Antibody replacements at a charged surface of a thioesterase domain-containing protein

The site on this thioesterase domain-containing protein mixes lysines and glutamates with nonpolar side chains and exposed backbone. A binder, here an antibody Fv, must therefore accommodate opposite charges, greasy patches and hydrogen-bonding groups at close quarters. All structures and effects described here are predicted, and none comes from measurement.

Target sequence: MLNSKKIPVKMLSQDAFSSWLGIKILEVEKGRCKVAMTVRKEMLNSMNKAHGGISYSLADTAFGFAANTHGKFAVSIETSINHIEALNEGDYLIAESVIEKVGNKLGFNIVEVKRGDELVALFKGVVYRTNKDWE

Starting design: VH: QVQLVQSGAEVKKPGSSVKVSCKASGGTSSSYVISWVRQAPGQGLEWMGGIDVFEEKTNYAQKFQGRVTITADESTSTAYMELSSLRSEDTAVYYCARADLERGGLILTYWGRGTLVTVSS VL: DIQMTQSPSTLSASVGDRVTITCRASEGIDYGLAWYQQKPGKAPKLLIYKANTLESGVPSRFSGSRSGTEFTLTISSLQPDDFATYYCQQYYNDVLTFGGGTKVEIK

Modelled complex:
């Protein structure tokens, strides 16, 4: 039997992209997930700043993990991100997803991406909650 | 207030195995890494490997690949390091150390007191 | 694995001296470096992380710096409690490595 708090661990173990990013799970609760990563040299654009896809991918991972902690497969149907600060090599990023609203079929999440105490990106997402169980 | 309590000293024969435990208590972080670091008499510190106790994901130093196995039991908050095919050169103090991942990486913030493992005939 | 070359292996100093210890990484590690102090019979104690950030409770006479792949631990005015062995350790990735250590002895 898979503990609902362990669903993100299973998801990460099967996710080569998130693993390549070096994403680590910091906290999991139902409807809430906190993950971290470090910006590496290979993630930089021509301006020597992290590609915008890096913070998006971290936020999207936190979002997907949090949405799936209720035991049903949840699939992303809409996402958006505001990039607030440029990111540098070596920056340690923490993304925290919290469900803002849970309906029967739709889940609404905000993800804050921080470098230390500073907000560096704000992500919003909507998932469709399927009827399929994780176990 | 994080505490790491290690199992007691051991005397082993060459060719055998040793398994050292490290019980973690205290602290507010739910995700941390337990690393194992050894120190032979009069020598420096040598990282052997570590385990993320929540994800149960391990990494090993190249030197110890194939001889060391690191595991964790989340229900008891205990990590284990097993070193096989012991040689006299494995005589050392074995430390466990804890890094809370929220601090920005594998910063070995908390240390156990060490476990002396002596390998002799 | 990333190699950390630490120098000197031993140094003799008097109370009040300025002491400098150097570590060089075999490749770029950004600011992923920590410094530890160890006294005989004791576990290591974290002094500095992120190359130049003092751990809580560590006296301000300790400082760290980075220049490229070269890292320096400085003790501005050596005290009796500072006679110990010092280690650098990189944590840029998940495979950690220590420098060889520097023993600071009383002159």
């Amino acid at each position: 039997m898979l503990n609902s708090k362990k669903i993100p661990v299973k998801m990460l173990s099967q996710d080569a992209f998130s693993s390549w990013l070096g994403i680590k799970i910091l906290e999991v609760e139902k409807g809430r997930c906190k993950v971290a990563m470090t910006v590496r040299k290979e993630m930089l654009n021509s301006m020597n700043k992290a590609h915008g896809g890096i913070s998006y991918s971290l936020a999207d991972t936190a979002f997907g993990f949090a949405a799936n902690t209720h035991g049903k497969f949840a699939v992303s149907i809409e996402t958006s991100i505001n990039h607030i600060e440029a990111l540098n090599e070596g920056d340690y990023l923490i993304a925290e997803s919290v469900i803002e609203k849970v309906g029967n079929k739709l889940g609404f999440n905000i993800v804050e991406v921080k470098r230390g105490d500073e907000l560096v990106a704000l992500f919003k997402g909507v998932v469709y909650r399927t009827n399929k169980d994780w176990e | 207030q994080v505490q790491l309590v290690q199992s007691g000293a051991e005397v082993k024969k060459p060719g055998s195995s040793v398994k050292v435990s490290c019980k973690a208590s205290g602290g507010t972080s739910s995700s941390y890494v337990i690393s194992w670091v050894r120190q032979a008499p009069g020598q420096g510190l040598e990282w052997m490997g570590g385990i993320d106790v929540f994800e149960e994901k391990t990494n090993y130093a190249q030197k110890f690949q194939g001889r060391v196995t690191i595991t964790a039991d989340e229900s008891t908050s205990t990590a284990y390091m097993e070193l096989s095919s012991l040689r006299s050169e494995d005589t050392a103090v074995y430390y466990c150390a804890r890094a809370d991942l929220e601090r920005g990486g594998l910063i070995l913030t908390y240390w156990g007191r060490g476990t002396l493992v002596t390998v002799s005939s | 694995d990333i190699q950390m070359t630490q120098s000197p292996s031993t140094l003799s100093a008097s109370v009040g001296d300025r002491v400098t210890i150097t570590c060089r990484a075999s490749e770029g590690i950004d600011y992923g470096l920590a410094w530890y102090q160890q006294k005989p019979g004791k576990a290591p104690k974290l002094l500095i992380y992120k190359a130049n950030t003092l751990e809580s409770g560590v006296p301000s006479r300790f400082s760290g710096s980075r220049s490229g792949t070269e890292f320096t631990l400085t003790i501005s005015s050596l005290q009796p409690d500072d006679f110990a062995t010092y280690y650098c350790q990189q944590y840029y990735n998940d495979v950690l490595t220590f420098g060889g250590g520097t023993k600071v002895e009383i002159k």

Residues are numbered sequentially along each chain, not by an antibody convention.

1. Q: Is the light-chain D30S variant predicted to bind the target more tightly than the starting design? A: Yes, it is. Asp30 in CDR-L1 only grazes the target's Glu89 and Gly90, whereas serine rests against Glu89 and hydrogen-bonds to its backbone. Light-chain Tyr92 also gains hydrogen bonds to target Glu89 and the Lys41 backbone. Removing a negative charge beside a glutamate probably lets the loop settle closer. The replacement is kept.

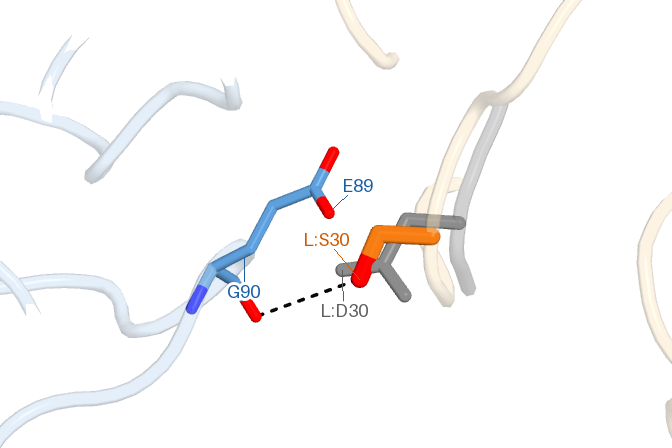
Light-chain D30S is shown with the old side chain in gray, the new one in orange, and target Glu89 and Gly90 in blue. Throughout, dashed lines are the polar contacts of just the one model drawn; only those that persist from model to model count as bonds in the text.

2. Q: Does heavy-chain E55T sacrifice predicted binding strength? A: No, predicted strength improves on the best design so far. Glu55 in CDR-H2 lies against target Ile25 and hydrogen-bonds to its backbone. Threonine exchanges these contacts for packing against Val9 in a target helix. A short, uncharged side chain with a methyl group plausibly suits this nonpolar patch better than a carboxylate does. Thr55 is carried forward.

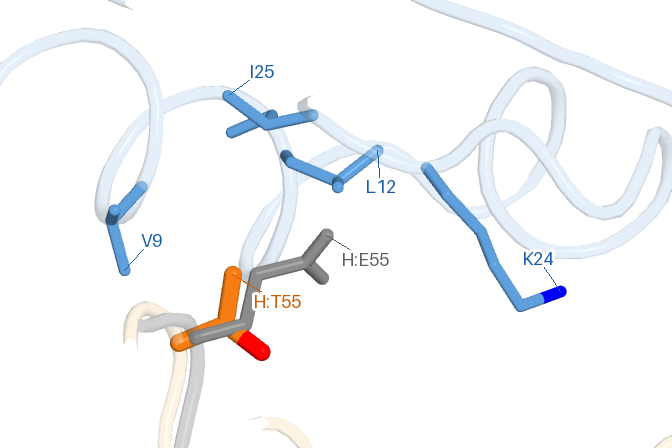
Heavy-chain E55T is shown with target Val9, Leu12, Lys24 and Ile25.

3. Q: Does heavy-chain T28S/S31A with light-chain Y92L damage modelled binding? A: It doesn't; modelled binding improves. In CDR-H1, Ala31 trades serine's hydrogen bond to the target's Ile25 backbone for a backbone-to-backbone bond with Leu26, against which it still rests. Heavy-chain position 28 has no lasting contact either way. Light-chain Leu92 gives up the tyrosine's hydrogen bonds, and heavy-chain Leu101 stops packing against target Leu26. The new backbone pairing may outweigh these losses, but no replacement can be credited alone. All three are kept.

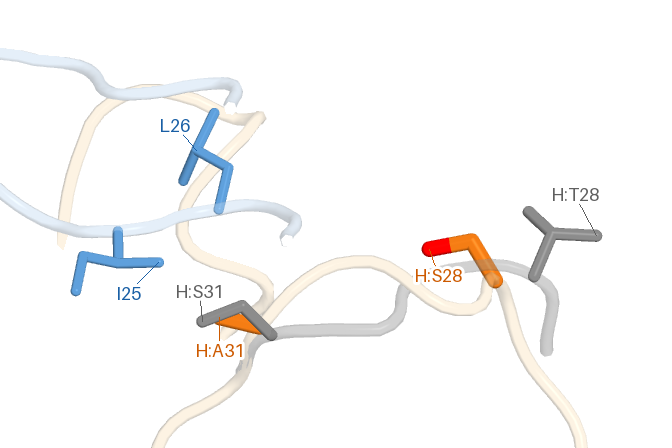
Heavy-chain T28S/S31A is shown with target Ile25 and Leu26.

4. Q: Is the heavy-chain G104L variant expected to bind more tightly than the best design so far? A: No; predicted binding is weaker. Gly104 in CDR-H3 skims target Thr38 and Tyr92. Leucine packs against that tyrosine, and heavy-chain Glu102 gains a salt bridge to target Lys34. These gains do not explain the decline; perhaps the loop needs glycine's small size or flexibility. Gly104 stays.

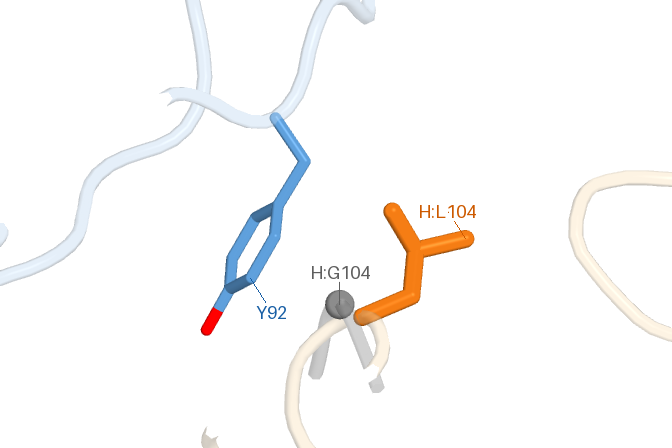
Heavy-chain G104L is shown with target Tyr92.

5. Q: Does heavy-chain S30A/A31S with light-chain D94G sacrifice computed binding strength? A: Yes, computed strength is sacrificed. Heavy-chain position 30 loses its hydrogen bond to the target's Leu26 backbone, and position 31 switches its bond from Leu26 back to Ile25. In CDR-L3, glycine removes the salt bridge between Asp94 and target Lys24. Losing that charge pair is a plausible cause, although the effects cannot be separated. The set is discarded.

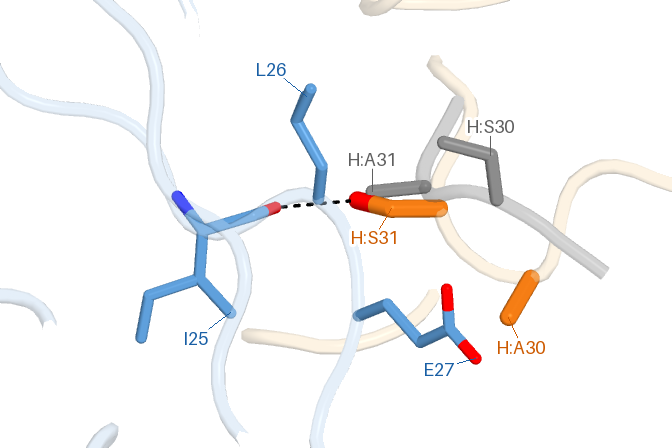
Heavy-chain S30A/A31S is shown with target Ile25, Leu26 and Glu27.

6. Q: Does heavy-chain S29K damage predicted binding? A: It doesn't; predicted binding is stable. Ser29 in CDR-H1 makes only glancing contact with target Leu26 and Glu27. Lysine brings a positive charge near target Arg32, apparently at little cost, perhaps because water screens the charges. With nothing gained, Ser29 remains.

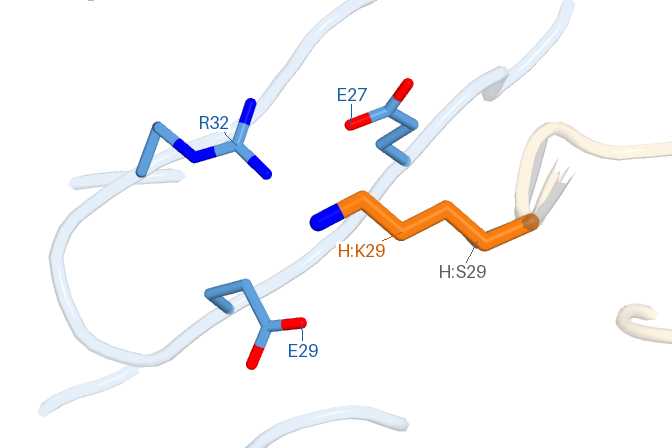
Heavy-chain S29K is shown with target Glu27, Glu29 and Arg32.

7. Q: Is the heavy-chain S30R variant predicted to bind more tightly than the best design so far? A: No, predicted binding is essentially unchanged. Arginine finds no stable partner in place of serine's hydrogen bond to the target's Leu26 backbone, and heavy-chain Ala31 loses its backbone pairing with Leu26 too. The contacts would suggest a decline, so these bonds may matter less than they appear to. Ser30 is retained.

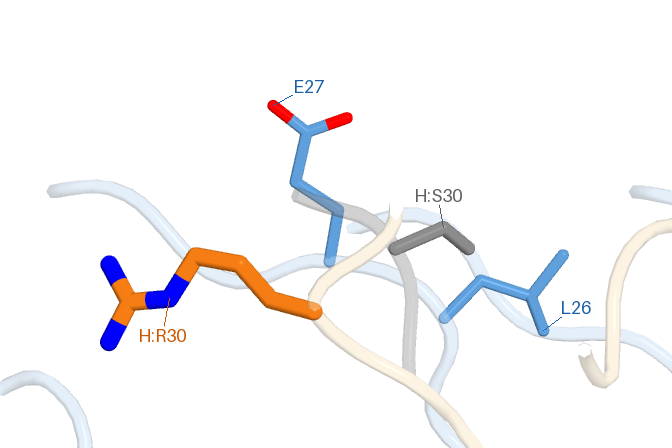
Heavy-chain S30R is shown with target Leu26 and Glu27.

8. Q: Does heavy-chain L101D sacrifice modelled binding strength? A: Yes, modelled strength falls sharply. Like leucine, aspartate at this CDR-H3 position hydrogen-bonds through its backbone to target Tyr92. It also lies against target Lys24 and Leu26 and forms a salt bridge with Lys24, while light-chain Asp94 loses its own bridge to that lysine. One charge pair thus merely replaces another, and drawing a carboxylate out of water beside Leu26 is probably costly. The replacement is dropped.

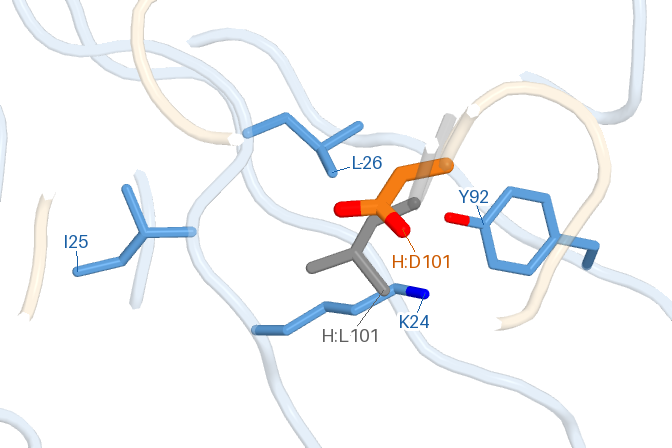
Heavy-chain L101D is shown with target Lys24, Ile25, Leu26 and Tyr92.

9. Q: Does heavy-chain S29A/T55V/L101Y damage computed binding? A: It does; computed binding suffers. Ala29 loses serine's faint contacts, and Val55 meets target Val9 as threonine does. Tyr101 keeps the backbone bond to target Tyr92 and adds packing against Lys24 and Leu26. Light-chain Ser30 gains a hydrogen bond to target Glu89, but heavy-chain Ala31 loses its pairing with Leu26, and heavy-chain Phe54 no longer packs against target Lys6. The bulky tyrosine may shift the neighbouring loops, though its effect is not isolated. None of these is kept.

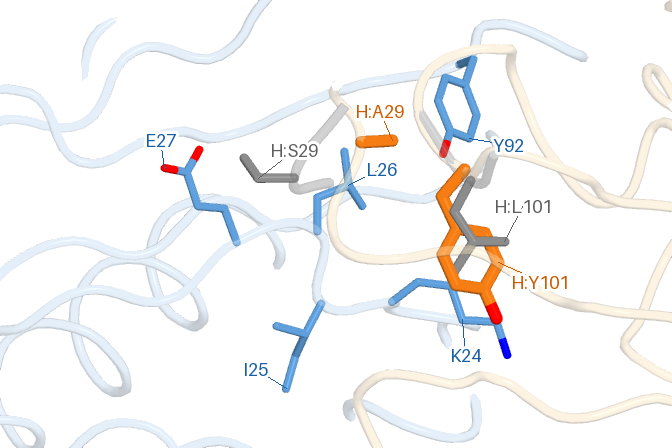
Heavy-chain S29A/L101Y is shown with target Lys24, Leu26, Glu27 and Tyr92.

10. Q: Is the heavy-chain G105R variant expected to bind more tightly than the best design so far? A: No; it is expected to bind more weakly. Gly105 in CDR-H3 just brushes target Tyr92, whereas arginine places a positive charge near target Lys24. Heavy-chain Glu102 gains a salt bridge to target Lys34, and heavy-chain Ala31 loses its backbone bond to Leu26. Repulsion, crowding or lost flexibility could each contribute. Gly105 stays.

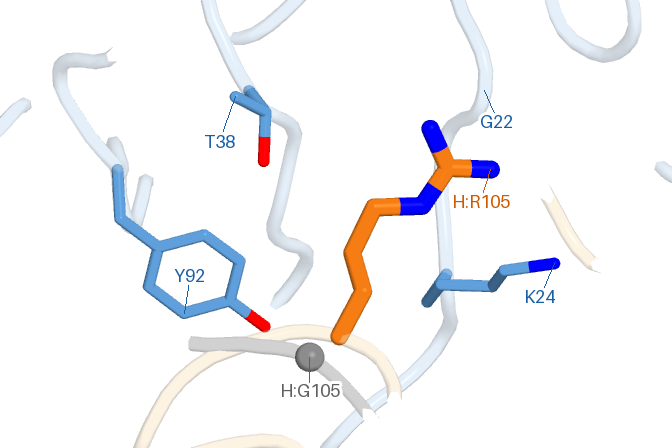
Heavy-chain G105R is shown with target Gly22, Lys24, Thr38 and Tyr92.

11. Q: Does heavy-chain F54I/T55E/I107Y sacrifice predicted binding strength? A: Yes, predicted strength drops. Phe54 in CDR-H2 nestles among target Lys6, Val9, Ile25 and Val28, with its backbone hydrogen-bonded to Lys6; isoleucine reaches only Ile25. Glu55 lies against target Leu12 instead of Val9, position 107 has no lasting contact either way, and heavy-chain Glu102 gains packing against target Leu26. Losing the broad aromatic ring probably hurts, but so may restoring the glutamate removed in step 2. The set is rejected.

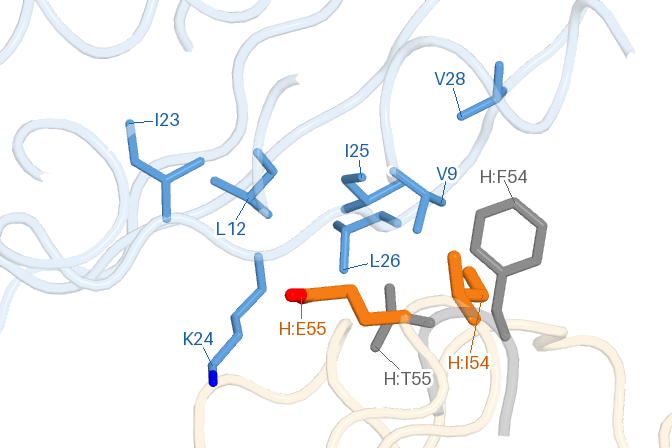
Heavy-chain F54I/T55E is shown with target Val9, Leu12, Ile25 and Val28.

12. Q: Does heavy-chain L101A damage modelled binding? A: It does; modelled binding suffers greatly. Alanine preserves the backbone hydrogen bond to target Tyr92, so the contacts leave the loss unexplained. Because alanine adds no charge, the result suggests that leucine's nonpolar bulk itself matters, perhaps by supporting the loop or sheltering that bond from water. Leu101 remains.

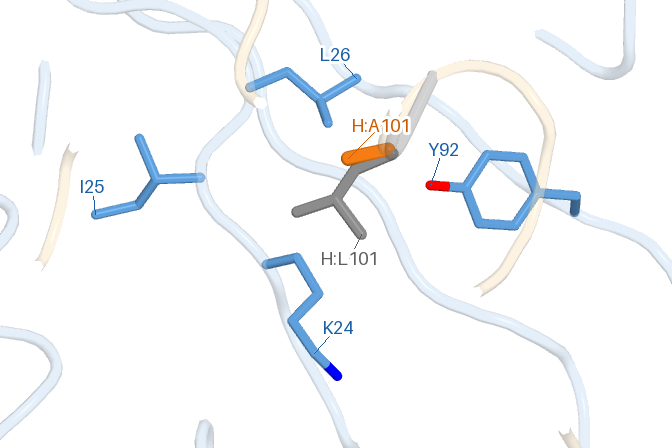
Heavy-chain L101A is shown with target Lys24, Ile25, Leu26 and Tyr92.

13. Q: Is the heavy-chain T55N/L101Q/G104R variant predicted to bind more tightly than the best design so far? A: No; predicted binding is far weaker. Asn55 loosens the contact with target Val9, and Arg104, like glycine, hardly reaches target Tyr92. Gln101 keeps its backbone bond to that tyrosine, hydrogen-bonds to target Lys24 and rests on Leu26. Heavy-chain Ser30 gains a hydrogen bond to target Glu27 and heavy-chain Arg103 a salt bridge to target Asp117, but heavy-chain Phe54 loses its bond and packing with Lys6. The new polar contacts seem not to compensate for lost nonpolar character, though blame cannot be divided. The set is discarded.

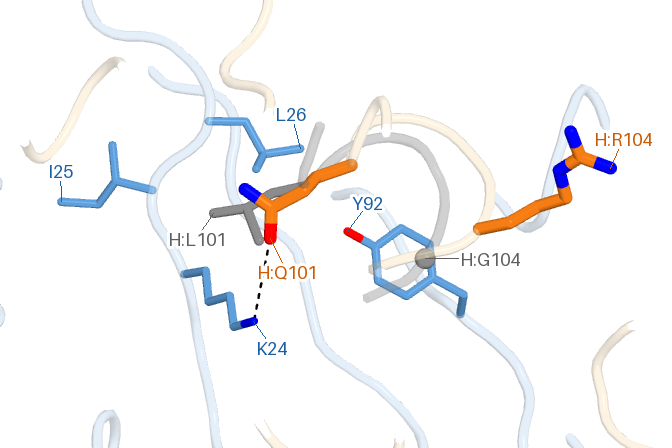
Heavy-chain L101Q/G104R is shown with target Lys24, Ile25, Leu26 and Tyr92.

14. Q: Does heavy-chain A31G sacrifice computed binding strength? A: No, computed strength is preserved. Glycine gives up alanine's packing against target Leu26 but keeps the backbone pairing, which needs no side chain. The methyl group therefore seems to contribute little. Since nothing improves, Ala31 stays.

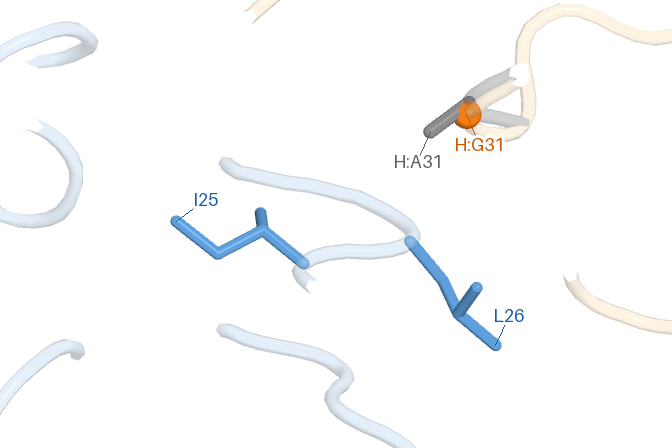
Heavy-chain A31G is shown with target Ile25 and Leu26.

The best design overall comes from step 3 and carries heavy-chain T28S/S31A/E55T and light-chain D30S/Y92L. It is predicted to bind far better than the starting design, and its interface is modelled with confidence.

Final design: VH: QVQLVQSGAEVKKPGSSVKVSCKASGGSSSAYVISWVRQAPGQGLEWMGGIDVFTEKTNYAQKFQGRVTITADESTSTAYMELSSLRSEDTAVYYCARADLERGGLILTYWGRGTLVTVSS VL: DIQMTQSPSTLSASVGDRVTITCRASEGISYGLAWYQQKPGKAPKLLIYKANTLESGVPSRFSGSRSGTEFTLTISSLQPDDFATYYCQQYLNDVLTFGGGTKVEIK

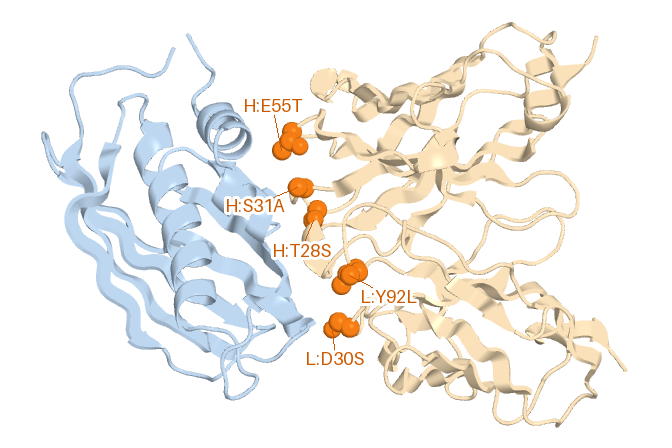
The final complex is shown with the target in pale blue, the binder in pale orange and the side chains that differ from the start as orange spheres.

For this target, the predictions favor nonpolar side chains supported by backbone hydrogen bonds. On the heavy chain, that means aromatic Phe54 among target Lys6, Val9, Ile25 and Val28, with compact, uncharged Thr55 against Val9. It also means leucine at position 101, whose backbone bonds to target Tyr92 and where alanine or aspartate is very costly. Small residues at heavy-chain positions 30 and 31 fit the target's Leu26 backbone, although this stretch tolerates some change.

The favored design also pairs heavy-chain framework Glu74 with target Lys6 and light-chain Asp94 with target Lys24, though neither acid is tested alone. The predictions favor avoiding acidic side chains at light-chain position 30, beside target Glu89, and at heavy-chain positions 55 and 101. They also favor glycine over bulky residues at heavy-chain positions 104 and 105, with no added positive charge near target Lys24.